# Nanobody variants against a mycobacterial SRPBCC family protein

The starting design is a 124-residue nanobody (VHH) that rests all three of its binding loops, CDR1 to CDR3, against an SRPBCC family protein from Mycobacteriaceae. All structures and outcomes here are computed predictions, not laboratory measurements.

Target sequence: MSNKTRRAAQTAGVLSILYGARRYYRNWGTTKSESQMPLPGDALVADPAIQTTEAVYIDAPVAEVWPWLLQVGQDRSGFYCCEALKNLGGLRHHDADAIHPEWQRLEMGDPVRVAPEGWMGLPDGVTLTVAEVVLEKYIVLDATREDGRWNAVWSFHLQPHWEDRVRLLTRARIGLRHPGEVFVMELVRPAIAFGTRGLLLGIKHRTERLATATPAGAAAGRSSSATKNGPDPKPAVGHERWEVKRCATPFR

Starting design: QVQLVESGGGMVQPGGSLRLSCAASGFTFSKYAMAWVRRAPGKGPEWVSTIYTNADRKYYADSVKGRFTISRDNAKNTLYLQMNSLKPEDTALYYCARVRSASDPDDYDGMDYWGQGTQVTVSS

The two are predicted to dock like this:
């Protein structure tokens, strides 16, 4: 076998392994249906070049998981990643191991810092903006570069399965408009995937540690109040008749 | 108080054009997605188009794609719908709606405030 033929075979083998590994962590921990299902916030990026969905089970009530999501951020609790993953991504932040009451407010329009100023040559760092927060259901973060080269949505979703068990999903959708952006994204894709996995496992570990320290009978019920809010489309002339009161009053 | 006021409706012959406007007040217009929904006589509501805040992302129902264009002017707090190549089946009462930013474009439950509507009639 010639040296050229042997090197070509080795290169093909390495590329195949890298391709397979890439597919493996792209939708880590999800079912096929979860990776394909629509989630709140998906429409903020209409035609994503990249979509990843990752998930984990957390053996705790939704009410105990939610506070850990509310306080994420580079200048807050961090992202709960292990030290090795943070060093790989060029981030240096000590993650919080407790719930901080001062970080439990998150509203539409608030910034969530992902990377500090100067990180990887980015003078302003990376900051996302809260597009929507629905109590104990989901958080949607949105970003667009000022030059319009890309946009992104990063969302977190809690799906209760039992009183004491929650499915946490996170989805990133990234729209890329220029060819150079594909190269940059290929460079950072593994770091994003492993960082995301570290985030999910970090929340799982912290939440389940607190749950085991609390007596098993202290189950938190789900809030049922948030699911009935939307107005229905109305009969042909009903809008004029009740529009002002319906727009200003509680939903039915 | 959130207020949405539609205008620009009228009568037009098939193949004609109209431009609908929706004046918004009482909220930060630039932070919300906006939609057009229509209701034909004797029928239920039909989603027409949605425009989002970031990158001017736009979605259209298949029945109007290529003929209608949604746009917004955040400086004037105004939503627009340019309707070209109008057909008799486009005859309806057209409503402007405010849409929650995380909602799907055609999700009526995500439309929390509605206008009174403006009538569009396409007939010879």

Residues are numbered sequentially along each chain, not by an antibody scheme. In CDR1, binder Y32 lies against target M108. In CDR2, Y52, R57 and Y59 cover the target stretch from A43 to A46, with Y59 hydrogen-bonded to the A43 backbone.

In CDR3, R100 forms a salt bridge with target E132 and a hydrogen bond with Y138. Binder A102 nestles among target P40, E132 and V140, while binder Y113 meets target C247.

Each variant carries one binder substitution and is compared with the reference, the best design up to that point.

## 1. R57→V

What happens when a long, charged CDR2 residue becomes short and nonpolar?

Prediction: R57→V sends computed binding sharply up. The arginine lies against target V45, whereas the valine settles against L44. The pose shifts, and binder N54 gains contact with target T144. A compact side chain may fit this nonpolar stretch more easily than arginine does. This variant becomes the reference.

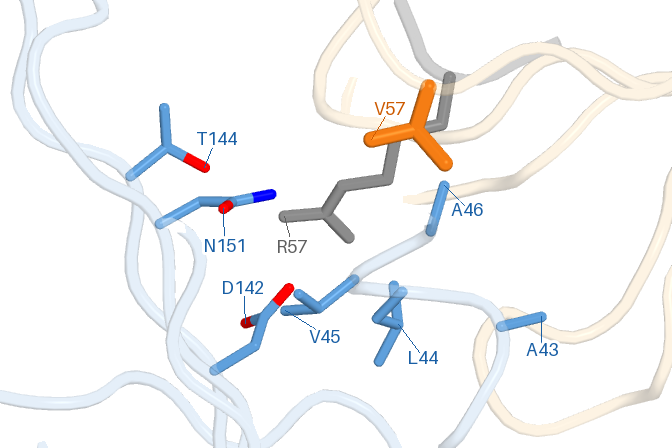
R57→V near target L44, V45 and T144, with the old side chain gray, the new one orange and target residues blue. Only one of the repeated predictions is pictured each time, with dashes for its possible hydrogen bonds; some don't hold up in repeat predictions, and the text doesn't count them.

## 2. K31→L

How does leucine compare with lysine in CDR1?

Prediction: K31→L gives a far poorer predicted binder. The lysine only grazes target M108 and G109, yet with leucine the nanobody cannot be placed reliably. Such light contacts do not explain so large a loss, and K31 stays.

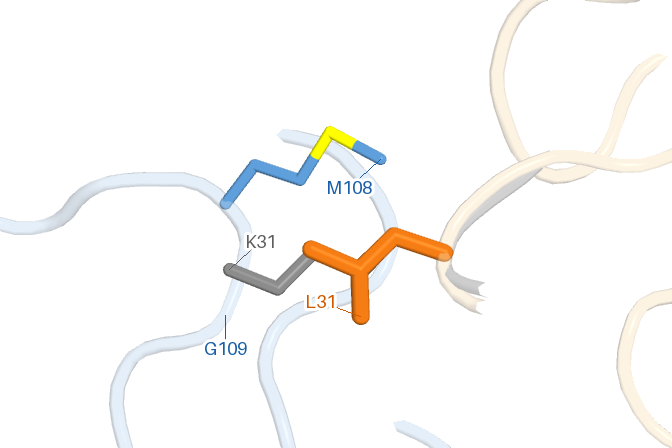
K31→L laid onto the reference pose, beside target M108 and G109.

## 3. N54→Y

What does an aromatic ring do at position 54?

Prediction: With N54→Y, the modelled interface deteriorates severely. The asparagine rests against target T144, while the tyrosine variant has no dependable binding geometry. The ring may need more room than this site offers, and N54 is kept.

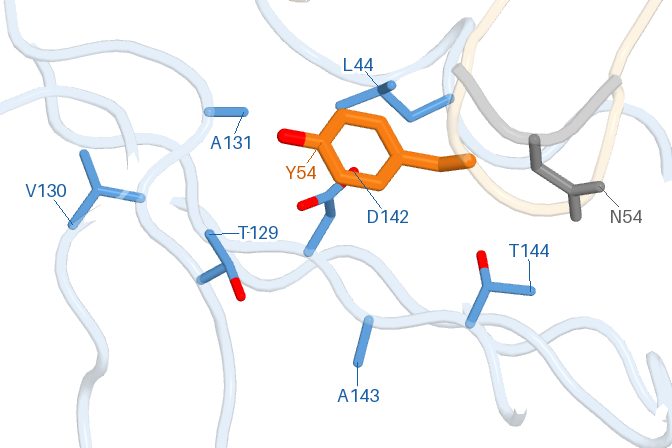
N54→Y overlaid on the reference pose, near target T129 to A131 and D142 to T144.

## 4. A102→F

How does a larger hydrophobic side chain fare in CDR3?

Prediction: A102→F is predicted to destabilize the complex greatly. The alanine fits against target P40, E132 and V140, and its backbone hydrogen-bonds to G41 and E132. No convincing arrangement emerges with phenylalanine, whose bulk probably prevents the close approach those bonds require. A102 stays.

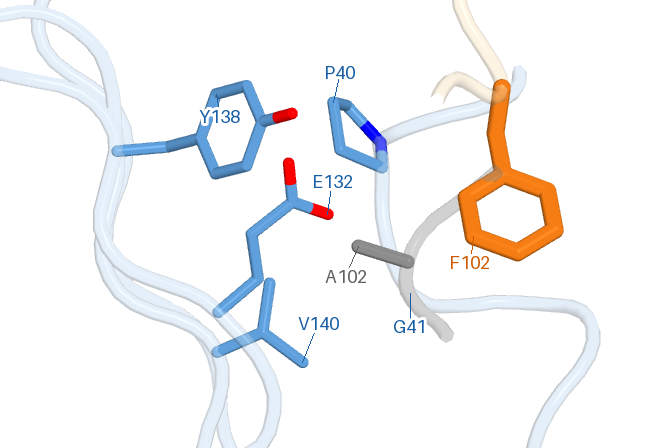
A102→F placed on the reference pose, among target P40, G41, E132 and V140.

## 5. S101→D

What follows from a negative charge at position 101?

Prediction: Computed binding drops steeply with S101→D. The serine brushes target L44, A131 and E132, and the variant's placement is uncertain. Repulsion between aspartate and the acidic E132 is plausible, although added size could also matter. The reference keeps serine.

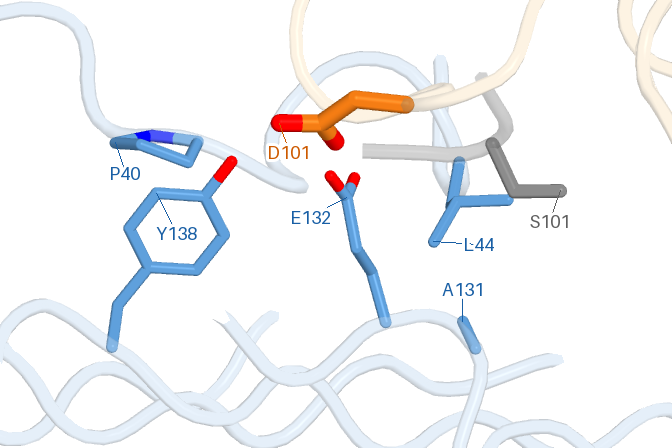
S101→D laid onto the reference pose, near target L44, A131 and E132.

## 6. K31→V

What about a short, branched residue at position 31?

Prediction: The K31→V variant is expected to be a much weaker binder and is set aside. Lysine's glancing contact with target M108 and G109 gives way to an unresolved complex. Like leucine, valine removes both reach and positive charge, though the contacts do not show whether either matters.

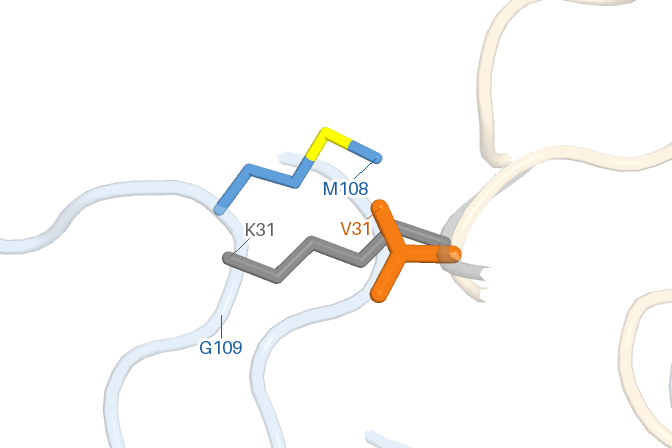
K31→V overlaid on the reference pose, with target M108 and G109.

## 7. R100→S

How does the design respond to serine in place of the arginine at position 100?

Prediction: R100→S makes computed binding fall a long way. In the reference, arginine lies against target E132; with serine, no trustworthy pose is found. A short, neutral side chain presumably cannot complement the glutamate as a long, positive one does. R100 is retained.

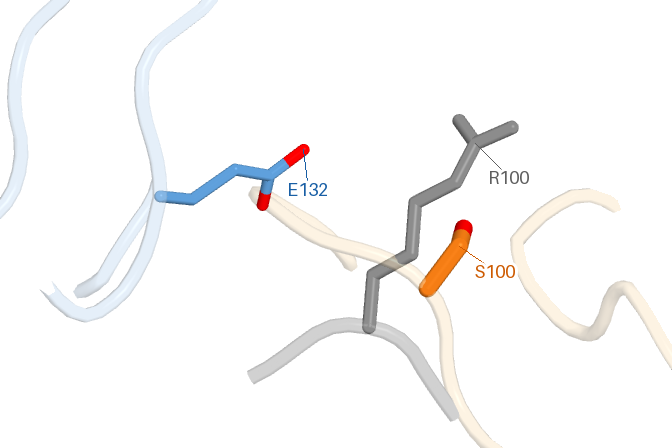
R100→S placed on the reference pose, beside target E132.

## 8. V57→S

What changes when position 57 becomes small and polar?

Prediction: V57→S leaves computed binding about the same. Valine's nonpolar contact with target L44 is exchanged for hydrogen bonds to the backbone of L44 and A46. The pose shifts, and binder N54 gains contact with target N151. The new interactions may roughly repay the lost one, suggesting that this site accepts compact residues of either chemistry. V57 remains in the reference.

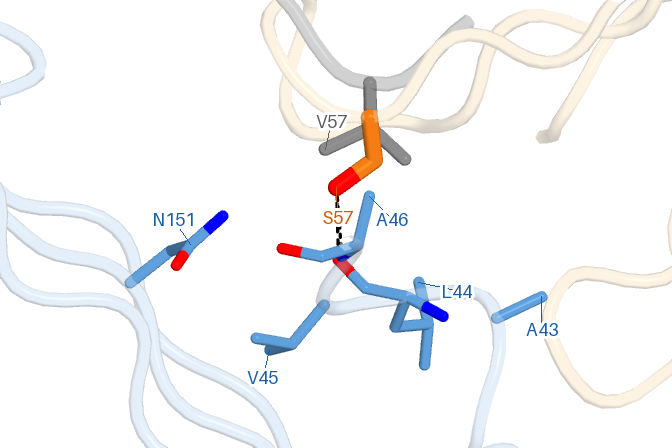
V57→S near target A43 to A46 and N151.

## 9. R100→I

How does a purely hydrocarbon side chain perform at position 100?

Prediction: R100→I yields a much poorer predicted binder and is not carried forward. Arginine's contact with target E132 has no clear counterpart, because the variant cannot be positioned with confidence. Isoleucine offers nonpolar surface but nothing to pair with a carboxylate, which may account for the loss.

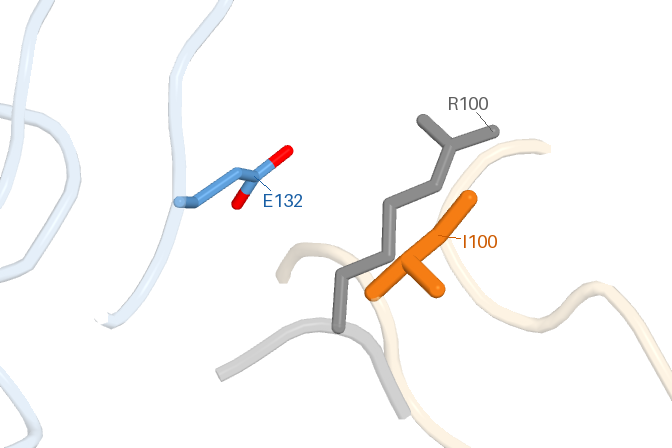
R100→I laid onto the reference pose, next to target E132.

## 10. K31→Y

What is the effect of tyrosine at position 31?

Prediction: The modelled interface deteriorates badly under K31→Y, so lysine stays. Aromatic rings often pair well with methionine, but where lysine skims target M108 and G109, tyrosine gives no credible complex. Leucine, valine and tyrosine differ in shape and all lack the charge, hinting at an electrostatic role that the contacts do not reveal.

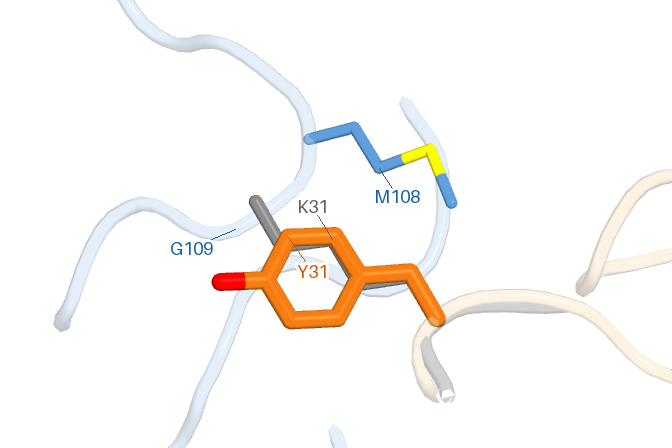
K31→Y placed on the reference pose, near target M108 and G109.

## 11. R100→Y

How does a large residue with a hydroxyl group compare with R100?

Prediction: R100→Y is predicted to destabilize the complex severely. The reference holds arginine against target E132, whereas the variant lacks a well-defined position. Tyrosine's size and hydrogen-bonding ability are apparently not enough. Together with serine and isoleucine, it points to a need for arginine's charge or flexible reach, and R100 stays.

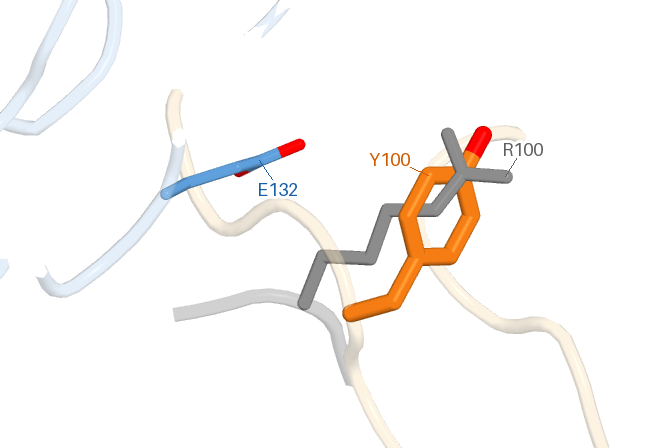
R100→Y overlaid on the reference pose, with target E132.

## 12. N54→L

What if position 54 keeps roughly its size but turns nonpolar?

Prediction: A far weaker binder is expected from N54→L. Asparagine touches target T144, but the leucine variant finds no reliable seat. Since leucine and tyrosine both fare badly, ring bulk alone is an unlikely explanation; the small polar amide may be what suits the threonine and its surroundings. N54 is retained.

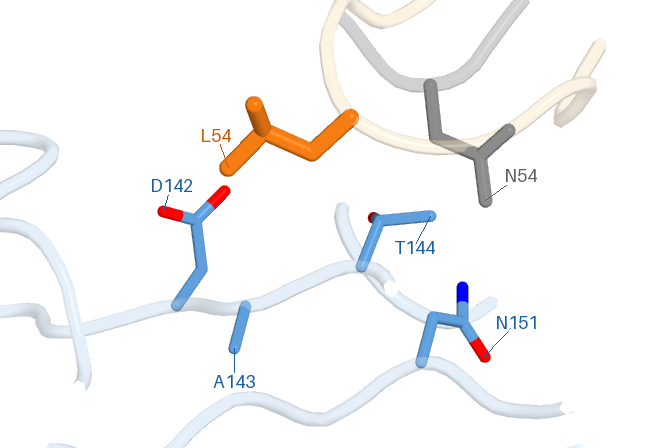
N54→L laid onto the reference pose, near target D142, T144 and N151.

## 13. S101→Y

How does a large, uncharged residue do at position 101?

Prediction: S101→Y takes computed binding far down. Serine sits just within reach of target L44, A131 and E132, while the tyrosine variant's contacts cannot be assigned. Both aspartate and tyrosine are larger than serine, so limited space is a reasonable shared explanation. The reference is unchanged.

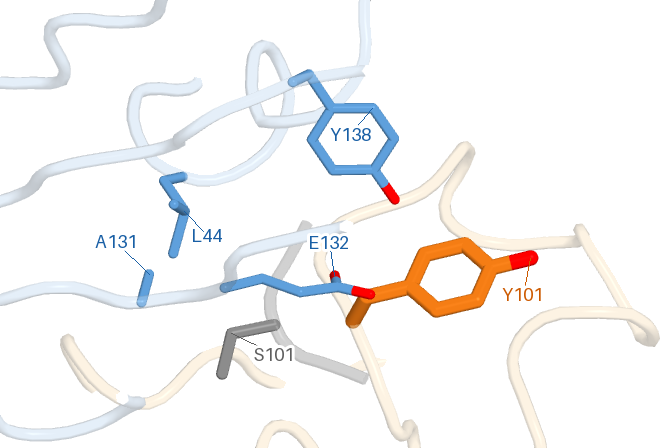
S101→Y placed on the reference pose, among target L44, A131, E132 and Y138.

## 14. Y59→N

What comes of trading the ring at position 59 for an amide?

Prediction: Y59→N produces a far poorer predicted binder. The tyrosine lies against target A43 and A46 and hydrogen-bonds to the A43 backbone; the asparagine variant has no settled pose. Asparagine can donate a hydrogen bond, but is probably too short to make this one. Y59 stays.

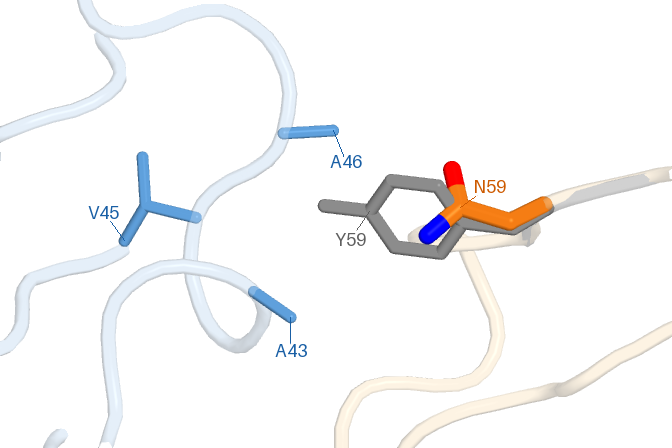
Y59→N overlaid on the reference pose, near target A43, V45 and A46.

## 15. Y32→R

What does another positive charge do in CDR1?

Prediction: With Y32→R, computed binding goes down markedly. The tyrosine leans on target M108, and arginine leaves the nanobody's placement in doubt. A flat aromatic face likely suits methionine better than a flexible, charged chain does. The reference keeps Y32.

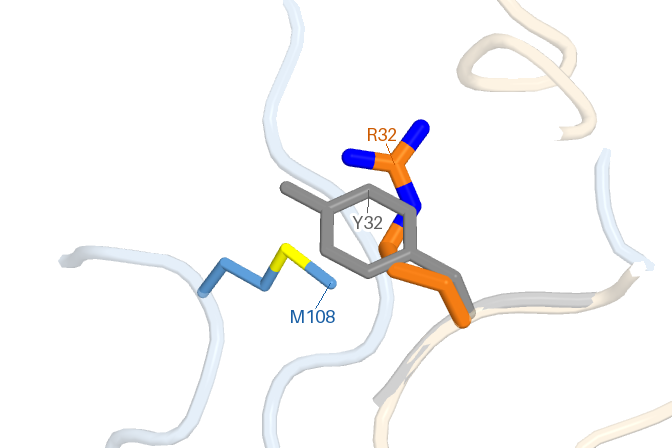
Y32→R laid onto the reference pose, beside target M108.

## 16. Y59→F

What happens if position 59 keeps its ring without the hydroxyl?

Prediction: Y59→F is expected to make a much weaker binder, so tyrosine is kept. Phenylalanine could in principle still cover target A43 and A46, but it cannot hydrogen-bond to the A43 backbone, and no dependable complex emerges. Because only the hydroxyl is removed, that bond is the likeliest explanation, consistent with the asparagine result.

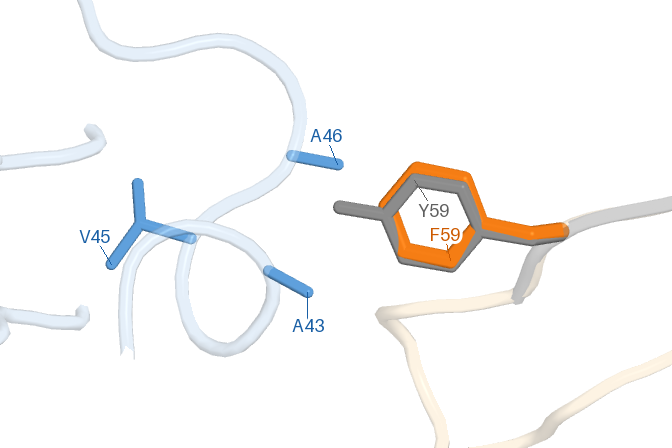
Y59→F placed on the reference pose, with target A43, V45 and A46.

## 17. T53→R

How does a long, positive side chain fare at position 53?

Prediction: The modelled interface improves with T53→R. Threonine makes only faint contact with target L44 and D142. Arginine forms a salt bridge with D142, hydrogen-bonds to the V130 backbone and lies along A131.

The pose shifts too: binder N54 gains a hydrogen bond to target T144, and binder S101 settles against target A131, while binder D56 loses a salt bridge with target R177. The gains appear to outweigh that loss, probably because arginine engages polar partners that threonine is too short to use. This variant becomes the reference.

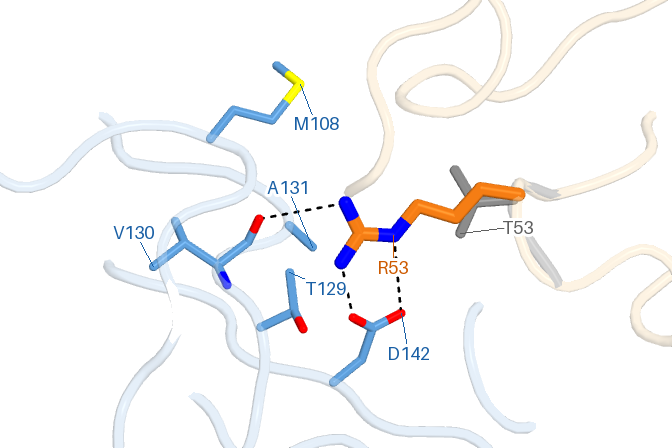
T53→R with the old binder laid onto the new pose, near target V130, A131 and D142.

## What this target wants from a binder

The best design overall combines R57→V and T53→R. It is a far better predicted binder than the start, although its interface is modelled with only moderate confidence.

Final design: QVQLVESGGGMVQPGGSLRLSCAASGFTFSKYAMAWVRRAPGKGPEWVSTIYRNADVKYYADSVKGRFTISRDNAKNTLYLQMNSLKPEDTALYYCARVRSASDPDDYDGMDYWGQGTQVTVSS

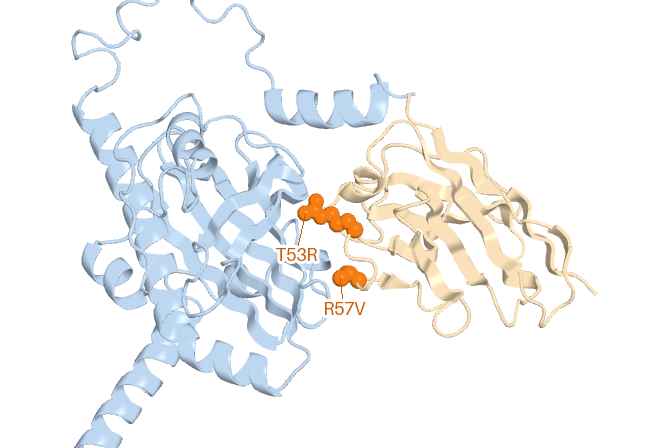
The whole final complex, with the target pale blue, the binder pale orange and the changed side chains R53 and V57 as orange spheres.

The predictions favor long, positive side chains opposite the target's acidic residues. In the final model, binder R53 pairs with target D142, and binder R100 pairs with target E132 while hydrogen-bonding to Y138. Neutral replacements for R100 are strongly disfavored, whether small, branched or aromatic.

Along target A43 to A46, they favor nonpolar contact combined with hydrogen bonds to the backbone. Binder position 59 does best as tyrosine, hydroxyl included, and position 57 as a compact residue such as valine or serine. Binder Y52 also covers this stretch, though no variant tests it.

Where the chains approach closely, the predictions favor small binder residues: A102 with its backbone bonds to target G41 and E132, S101 beside target A131, and the polar N54 at target T144. Aromatic rings at these positions are best avoided, as are aspartate at 101 and leucine at 54.

At target M108, they favor keeping the binder's aromatic Y32 and charged K31. Light contact alone is a poor guide to which residues can change: K31, S101 and T53 all have only marginal contacts when substituted, yet among the substitutions tried at those positions, only T53→R raises computed binding.